# Editing an antibody Fv against the sulfur carrier protein CysO

The only phenylalanine in this target, the sulfur carrier protein CysO from Planctomycetia, sat on a strand within the site covered by the antibody. The site also took in neighbouring strands, several loops and parts of helices.

Target sequence: MNLVIPTALRKHCDGRKQIELTASTVGDALEGIAKDYPELHAALIGPDGDVASHINLFVNDQNVRDLSGLQTVAGERDELLIVSALAGG

Starting Fv: VH: EVQLVESGGGLVQPGGSLRLSCAASGFPLSDSIFHWVRQAPGKGLEWVAYIITDNDYTSYADSVKGRFTISADTSKNTAYLQMNSLRAEDTAVYYCARGKAIYDDSSGYGLLGAFAYWGQGTLVTVSS VL: DIQMTQSPSSLSASVGDRVTITCRASQSIRYSLAWYQQKPGKAPKLLIYSFNKLQSGVPSRFSGSRSGTDFTLTISSLQPEDFATYYCQQVVSLRTTFGQGTKVEIK

Computed backbone of the complex, before any changes:
């Protein structure tokens, strides 16, 4: 699966626009970045272990909060889109 | 102030092509999720397409997939809808629209597609 | 895609009446619903977002409520300027969808 990184967060992953990951769920994909990009992981996952309140994650156009959250199934050909709330107004 | 202005509508024959423009002002397009919504005469609102301008990710309604292409030129602060292989059922007023704020930190939902900003629309008529 | 079923398709009411419009989502959208007003020849105008929050400049006679997947727009005292068509919209998905619309006619 391909994690698409918004511009505001690329400072946490060496300027990468995308990170390729192997995982079966959204949560497993995000845990896969924690070793290499701990600051990116901390920006995406809030203190309660869920998606941070100002972050939207989309699997194929749908917000994971309206699916199974971090347990949402995502395959090799899916894209995880990260949209940060800081782009308002 | 935020403004959206559509242009490029007109009369076109079936099978023809047309390119719509949406000029944005009062906000940078580079930080936007941008939508096209259409309304056939006497009918309701139908979402057409969106683009996430930061990464050029796009999605389309099934009724237009393969025929329409949404794009953005952030240097001109303008979004586009290229419409090919036009059909009579594509006859509509076409609006560009943008959400209010991306995220409400208290609720976590509901702002990305709640369109606080609309253009005035441009009419596309597909007729022989 | 998520379907939004709006009812009634039209209604007639007098100035001062309480008007309710209902919208049902085909699946859970939690709180991610918006309401729009559209007058003839104009772009839609956002009334309510996050199911019950009034957009700036919208009169307080407009309100929204939710019961599960059923959402209601209420106009507590209909005014002559409220003649319009009203749309609900799910915004949980970027592939957003609208209800079919409700035309409100003033008698």
């Amino acid at each position: 699966m391909n994690l698409v990184i918004p511009t505001a967060l690329r400072k946490h992953c060496d300027g990468r626009k995308q990170i390729e990951l192997t995982a079966s769920t959204v949560g497993d994909a995000l845990e896969g970045i924690a070793k290499d990009y701990p600051e990116l992981h901390a920006a995406l996952i809030g203190p309660d272990g869920d998606v941070a309140s100002h972050i939207n994650l989309f699997v194929n156009d749908q917000n994971v909060r309206d699916l199974s959250g971090l347990q949402t199934v995502a395959g090799e050909r899916d894209e995880l889109l990260i949209v940060s709330a800081l782009a308002g107004g | 102030e935020v403004q959206l202005v559509e242009s490029g509508g007109g009369l076109v024959q079936p099978g023809g092509s047309l390119r719509l423009s949406c000029a944005a002002s009062g906000f940078p397009l580079s930080d936007s999720i941008f939508h096209w919504v259409r309304q056939a005469p006497g009918k309701g609102l139908e979402w057409v397409a969106y683009i996430i301008t930061d990464n050029d990710y796009t999605s389309y309604a099934d009724s237009v997939k393969g025929r329409f292409t949404i794009s953005a030129d952030t240097s001109k602060n303008t979004a586009y809808l290229q419409m090919n292989s036009l059909r009579a059922e594509d006859t509509a007023v076409y609006y560009c629209a943008r959400g209010k704020a991306i995220y409400d930190d208290s609720s976590g939902y509901g702002l990305l597609g709640a369109f606080a900003y609309w253009g005035q629309g441009t009419l596309v008529t597909v007729s022989s | 895609d998520i379907q939004m079923t709006q009812s009634p398709s039209s209604l007639s009411a007098s100035v001062g009446d309480r008007v309710t419009i209902t919208c049902r989502a085909s699946q859970s959208i939690r709180y991610s619903l918006a309401w729009y007003q559209q007058k003839p020849g104009k772009a839609p105008k956002l009334l309510i977002y996050s199911f019950n929050k009034l957009q700036s400049g919208v009169p307080s006679r407009f309100s929204g409520s939710r019961s599960g997947t059923d959402f209601t727009l209420t106009i507590s005292s209909l005014q002559p300027e409220d003649f319009a068509t009203y749309y609900c919209q799910q915004v949980v998905s970027l592939r957003t969808t609208f209800g079919q619309g409700t035309k409100v006619e003033i008698k």

Nobody measured binding here, and every structure and outcome was computed. Numbering runs sequentially along each chain, with antibody residues marked VH or VL. Each candidate was compared with the baseline, meaning the best design up to that point.

## 1. VH I52R

VH Ile52, in CDR-H2, only grazed target Leu81 and Val83. Swapping in I52R gave a weaker predicted binder. No reliable pose emerged, but a long, charged side chain was probably a poor match for those hydrophobic strand residues.

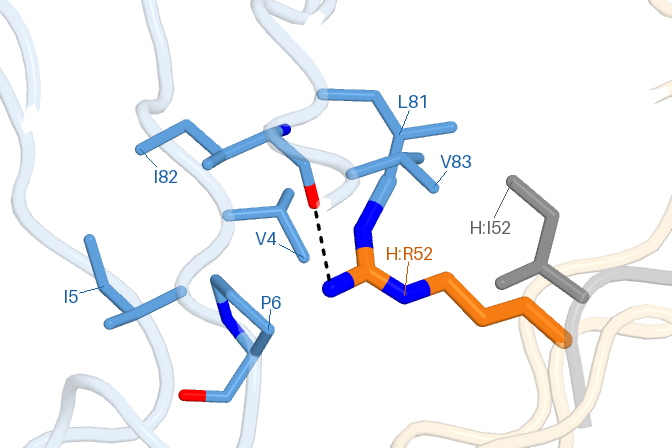
VH I52R near target Val4, Leu81 and Val83, with the old side chain gray, the new one orange and target residues blue. The close-ups each come from a single predicted structure, whose polar contacts are dashed; the description keeps to bonds found in a majority of the models.

## 2. VH A101S and VL R30G

VH Ala101 in CDR-H3 brushed target Gly88, while VL Arg30 in CDR-L1 hydrogen-bonded to the backbone of target Arg65. In terms of predicted binding, the pair left the Fv on par with the baseline. Neither new residue held a steady contact, and VH Tyr103 came away from target His54 and Ala85, suggesting that these interactions contributed little.

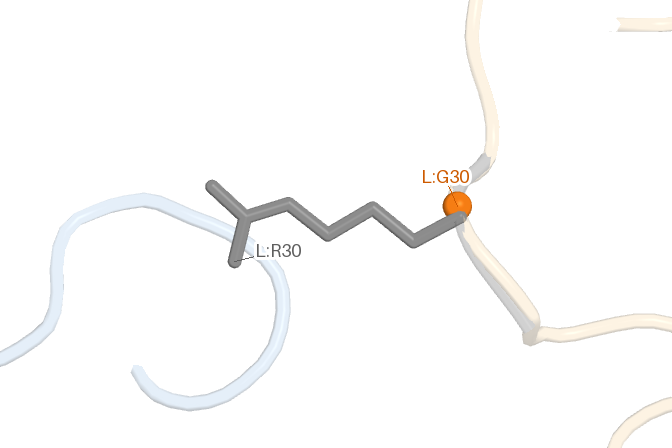
VL R30G, with the old binder laid onto the new pose and no target residue close enough to draw.

## 3. VL R95H

VL Arg95, in CDR-L3, rested against target Asp61. With R95H, the Fv was predicted to grip about the same. Histidine kept that contact, so arginine's charge seemed dispensable. Extra CDR-H2 contacts with target Val4 and Thr7 brought no evident benefit.

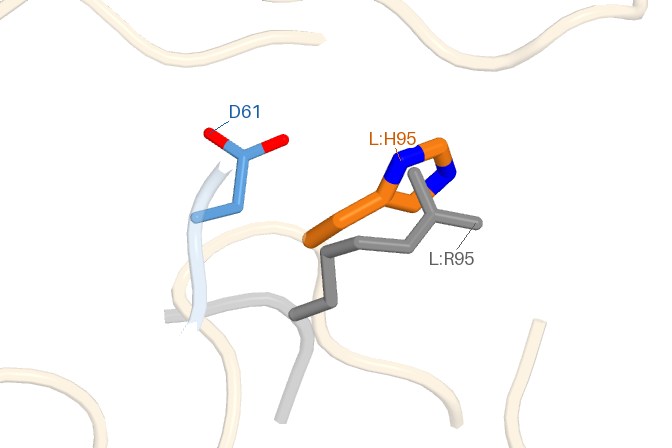
VL R95H beside target Asp61.

## 4. VL L94V

VL Leu94, in CDR-L3, lay against the target's phenylalanine, Phe58, and shared a backbone-to-backbone hydrogen bond with target Asp61. With L94V in place, the Fv underperformed the baseline in the prediction. The pose was too uncertain to read, though valine may have been too short to cover the ring.

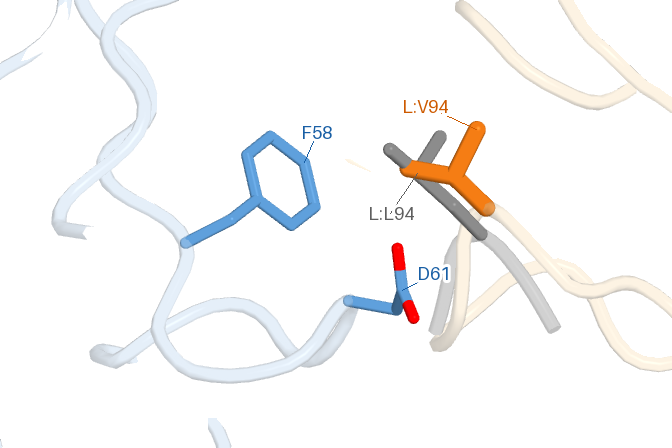
VL L94V beside target Phe58 and Asp61.

## 5. VH L29S and VH G110Y

Neither VH Leu29 in CDR-H1 nor VH Gly110 in CDR-H3 had a steady target contact. If I had to sum up the pair's predicted effect in a word, it'd be "better", and both edits entered the baseline.

The pose shifted. VH Tyr110 settled against target Ser53 and His54, with its backbone hydrogen-bonded to the Ser53 backbone and to target Asn56, while VH Ser29 merely skimmed target Leu86. Elsewhere, VH Ala101 reached target Ala85, VH Tyr103 left target His54, and VH Asp54 rearranged its bonds to target Thr7. A ring supplying surface that glycine lacked was a plausible explanation, but neither edit was tried alone.

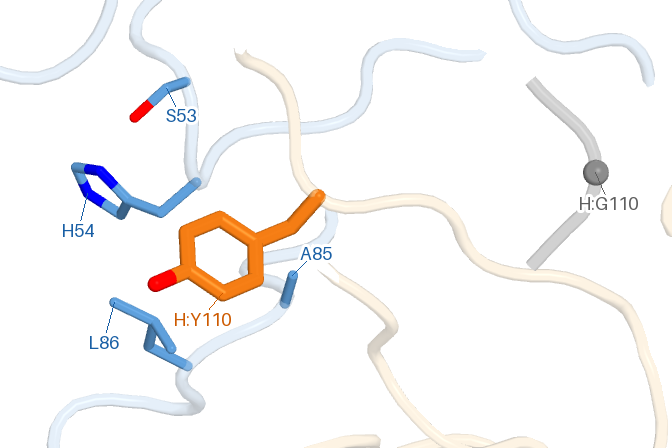
VH G110Y near target Ser53, His54, Ala85 and Leu86, with the old binder laid onto the new pose.

## 6. VH N55W and VH Y57W

In CDR-H2, VH Asn55 touched target Val4, and VH Tyr57 leaned on target Leu81. With both tryptophans swapped in, the Fv ended up a weaker predicted binder.

VH Trp55 spread over target Val4, Ile5 and Pro6, and VH Trp57 over target Glu79 and Leu81. Meanwhile VH Tyr110 lost its bond to target Asn56. Two large rings may have crowded this patch despite touching more of it, though their separate effects were unknown.

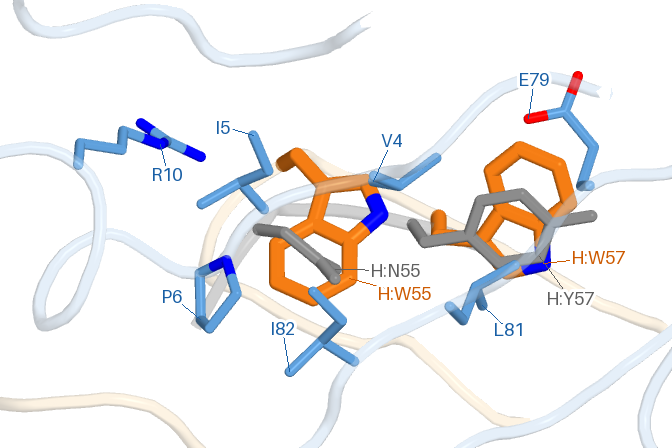
VH N55W and Y57W near target Val4, Ile5, Pro6, Glu79 and Leu81.

## 7. VH Y57F and VH A101I

VH Tyr57 sat against target Leu81, and VH Ala101 against target Ala85. For binding, these edits were expected to put the Fv level with the baseline. Both contacts survived, and VH Phe57 also reached target Glu79. Unless the effects cancelled, neither the tyrosine hydroxyl nor extra bulk at VH 101 mattered much.

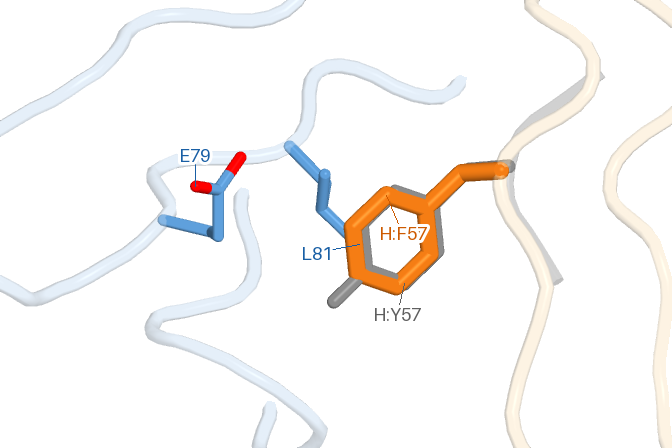
VH Y57F beside target Glu79 and Leu81.

## 8. VH D54P

VH Asp54, in CDR-H2, lay against target Pro6 and used its backbone to hydrogen-bond with target Thr7. With D54P, the modelled grip was worse.

Proline touched target Thr7 but made none of those bonds. It lacks a backbone NH and restricts loop shape, and either could explain the loss. VH Asp31 picked up hydrogen bonds to that threonine, apparently without making up the difference.

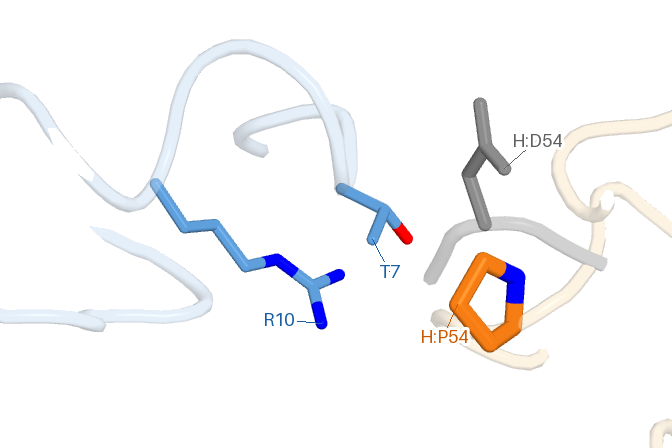
VH D54P near target Thr7 and Arg10, with the old binder laid onto the new pose.

## 9. VL L94W

VL Leu94 still covered target Phe58 and paired its backbone with that of target Asp61. With L94W in place, computed binding fell short of the baseline. Tryptophan kept both interactions, so those contacts did not explain the drop. Since valine had also lost, I inferred that this spot suited leucine's particular size and shape.

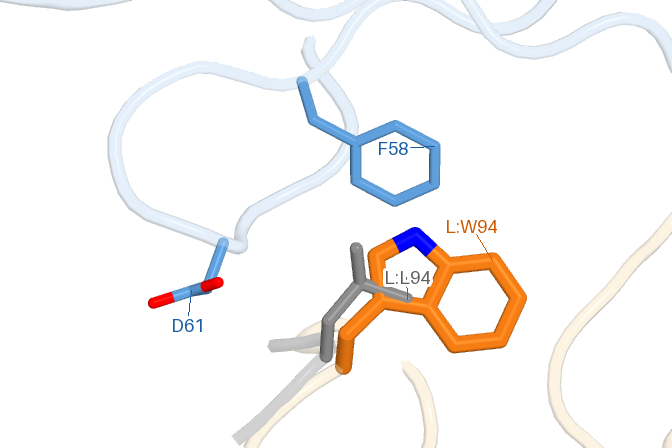
VL L94W beside target Phe58 and Asp61.

## 10. VH N55L and VH Y57R

VH Asn55 and VH Tyr57 contacted target Val4 and Leu81, respectively. My word for the predicted result would be "better", and by a wide margin. Both edits were carried forward.

VH Leu55 nestled among target Val4, Pro6 and Leu81. VH Arg57 lay along target Val4 and Leu81 and formed a salt bridge with target Glu79. Nearby, VH Asp54 reworked its bonds to target Thr7 and gained a backbone hydrogen bond to target Arg10.

Leucine probably matched the greasy patch better than a polar amide had, while arginine offered both a hydrocarbon stem for the patch and a positive tip for its acidic edge. The gain belonged to the pair, as neither edit was isolated.

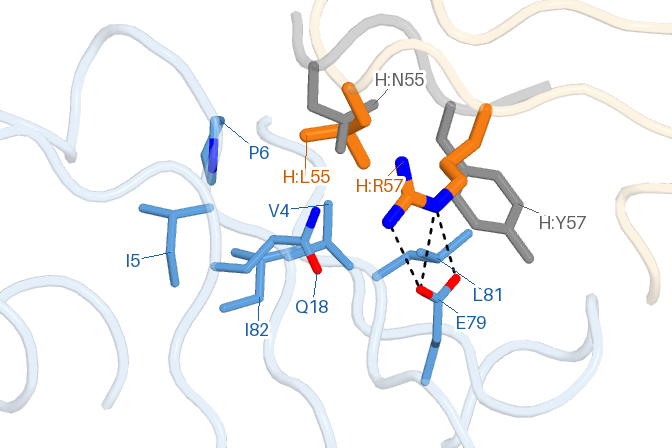
VH N55L and Y57R near target Val4, Pro6, Glu79 and Leu81.

## 11. VL S32N

VL Ser32, in CDR-L1, hydrogen-bonded to target Asp66 on a helix. Swapping in S32N produced a stronger predicted binder, which became the baseline.

Asparagine kept the hydrogen bond, and VL Arg30 gained a salt bridge to the same aspartate. The longer amide may have met the carboxylate at a better distance or angle, helping the loop settle around it.

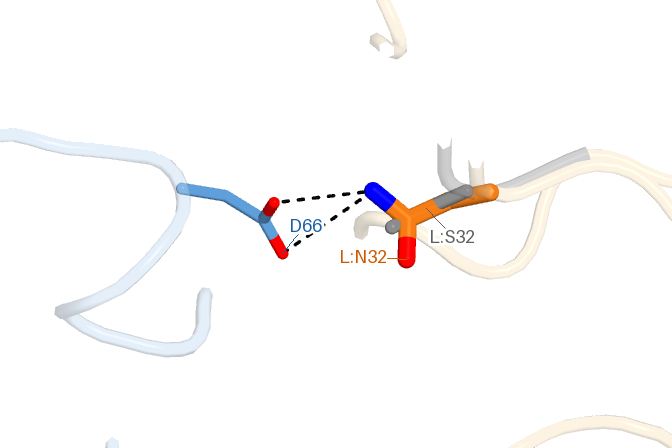
VL S32N beside target Asp66.

## 12. VH I102V

VH Ile102, in CDR-H3, had no lasting target contact in this baseline. In terms of computed binding, I102V was on par with it. Valine did not engage the target either, which probably explained why trimming a methyl group went unnoticed.

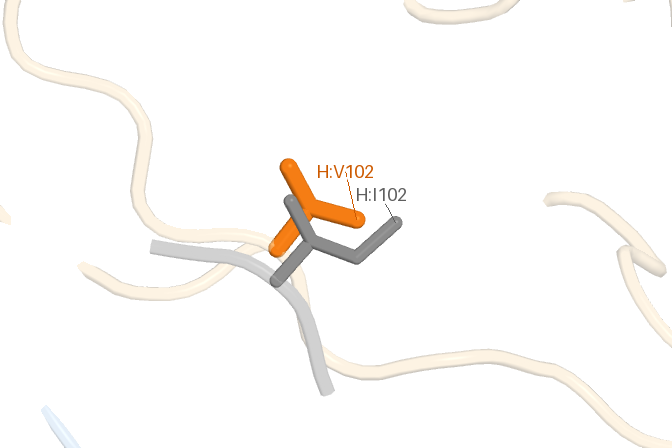
VH I102V, with no target residue close enough to draw.

## 13. VH S30P and VL R30K

VH Ser30, in CDR-H1, touched target Ala87. VL Arg30 bonded to the backbone of target Arg65 and lay against target Asp66 in a salt bridge. With both edits, the predicted grip was about the same.

VH Pro30 made no steady contact. VL Lys30 stayed against target Asp66 and bonded to its backbone, without the salt bridge. Both positions appeared forgiving.

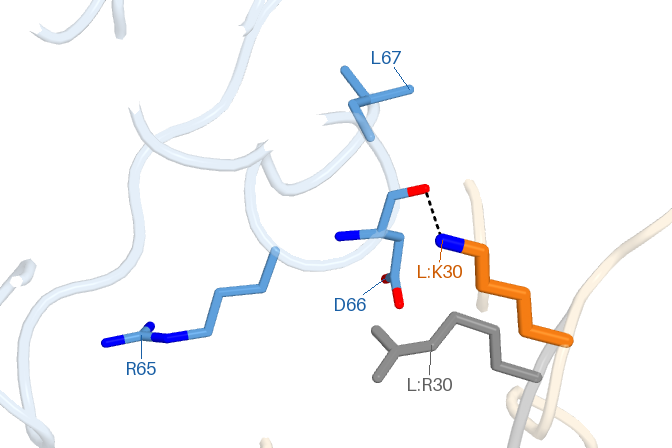
VL R30K near target Arg65, Asp66 and Leu67.

## 14. VH P28T and VH S30P

In CDR-H1, VH Pro28 just reached target Ala87, and VH Ser30 rested on it. With these edits in place, the modelled Fv matched the baseline. VH Thr28 had no stable contact, while VH Pro30 met target Leu86 and Ala87. Reshuffling contacts along the target's C-terminal tail seemed to count for little.

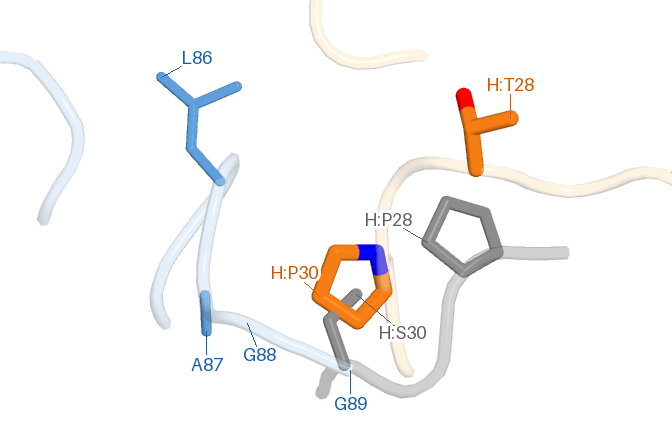
VH P28T and S30P near target Leu86, Ala87, Gly88 and Gly89.

## 15. VH S30D and VH L55F

VH Ser30 contacted target Ala87, and VH Leu55 sat among target Val4, Pro6 and Leu81. In a word, the prediction was "worse", and greatly so.

VH Asp30 held no steady contact. VH Phe55 touched target Val4, Ile5 and Pro6 but missed Leu81, as tryptophan had. VH Ile52 also lost target Val83, and VH Arg57 lost target Val4. I suspected that the ring displaced its neighbours, but a penalty from the new aspartate could not be excluded.

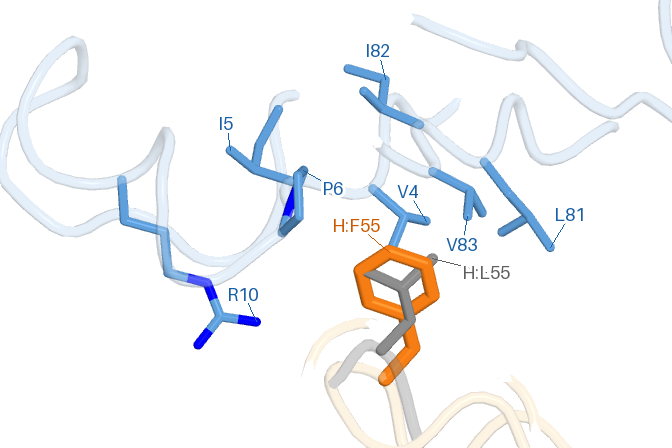
VH L55F near target Val4, Ile5, Pro6, Leu81 and Val83.

## 16. VL V92F

VL Val92, in CDR-L3, abutted target Asp66. With V92F swapped in, the Fv was predicted to bind much like the baseline. Phenylalanine kept that contact and added target Gln62, but these polar partners probably offered little reward for a larger hydrophobic group.

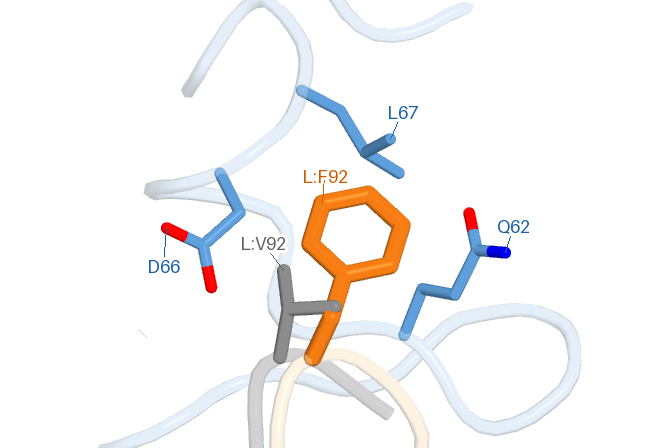
VL V92F near target Gln62, Asp66 and Leu67.

## 17. VL R30K

This time VL Arg30, with its bond to the target Arg65 backbone and its salt bridge to target Asp66, was edited alone. For predicted binding, R30K came out even with the baseline.

Lysine again touched target Asp66 and bonded to its backbone. The salt bridge thus looked replaceable, and was unlikely to be the whole reason VL S32N had helped.

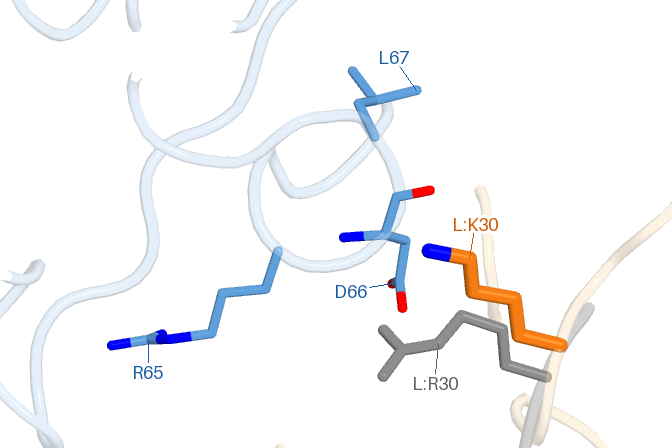
VL R30K beside target Arg65, Asp66 and Leu67.

## 18. VH D31N

VH Asp31, in CDR-H1, hydrogen-bonded to the backbone of target Ser84. With D31N, the computed grip was about the same. Asparagine only brushed that serine, suggesting that neither the bond nor the negative charge was essential.

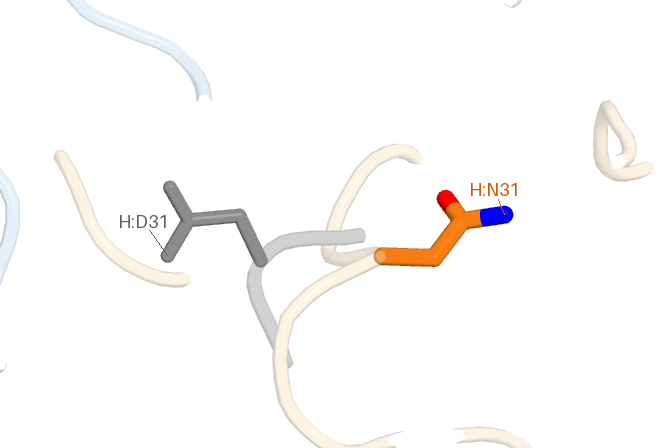
VH D31N, with the old binder laid onto the new pose and no target residue close enough to draw.

## The final design and what the predictions favored

The best design was candidate 11, carrying VH L29S, N55L, Y57R and G110Y plus VL S32N. It was predicted to bind far better than the starting Fv, with a confidently modelled interface.

Final Fv: VH: EVQLVESGGGLVQPGGSLRLSCAASGFPSSDSIFHWVRQAPGKGLEWVAYIITDLDRTSYADSVKGRFTISADTSKNTAYLQMNSLRAEDTAVYYCARGKAIYDDSSGYYLLGAFAYWGQGTLVTVSS VL: DIQMTQSPSSLSASVGDRVTITCRASQSIRYNLAWYQQKPGKAPKLLIYSFNKLQSGVPSRFSGSRSGTDFTLTISSLQPEDFATYYCQQVVSLRTTFGQGTKVEIK

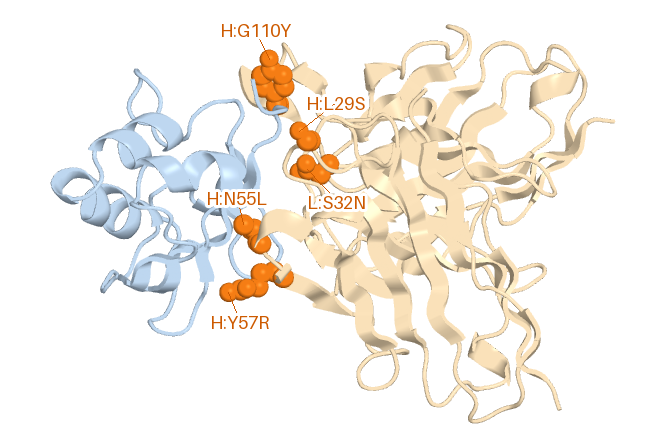
The final complex, with the target pale blue, the binder pale orange and side chains that differ from the start as orange spheres.

Above all, the predictions favored aliphatic cover for target Val4, Pro6, Leu81 and Val83, with a positive charge beside target Glu79. VH Ile52, Leu55 and Arg57 supplied this, while VH Asp54 hydrogen-bonded to target Thr7 and Arg10.

They also favored leucine at VL 94 against target Phe58, and asparagine over serine at VL 32 facing target Asp66. Tyrosine at VH 110, which arrived together with VH Ser29, finished against target His54 and Leu86 with a backbone bond to target Ser53. The substitutions tried at VL 30, 92 and 95 and at VH 28, 31, 101 and 102 made little difference.

The predictions argued against arginine at VH 52, proline at VH 54, and valine or tryptophan at VL 94. Aromatic rings at VH 55 also looked worth avoiding, although they were only tried alongside other edits. On this target's hydrophobic strands, medium-sized aliphatic side chains appeared to be the best fit.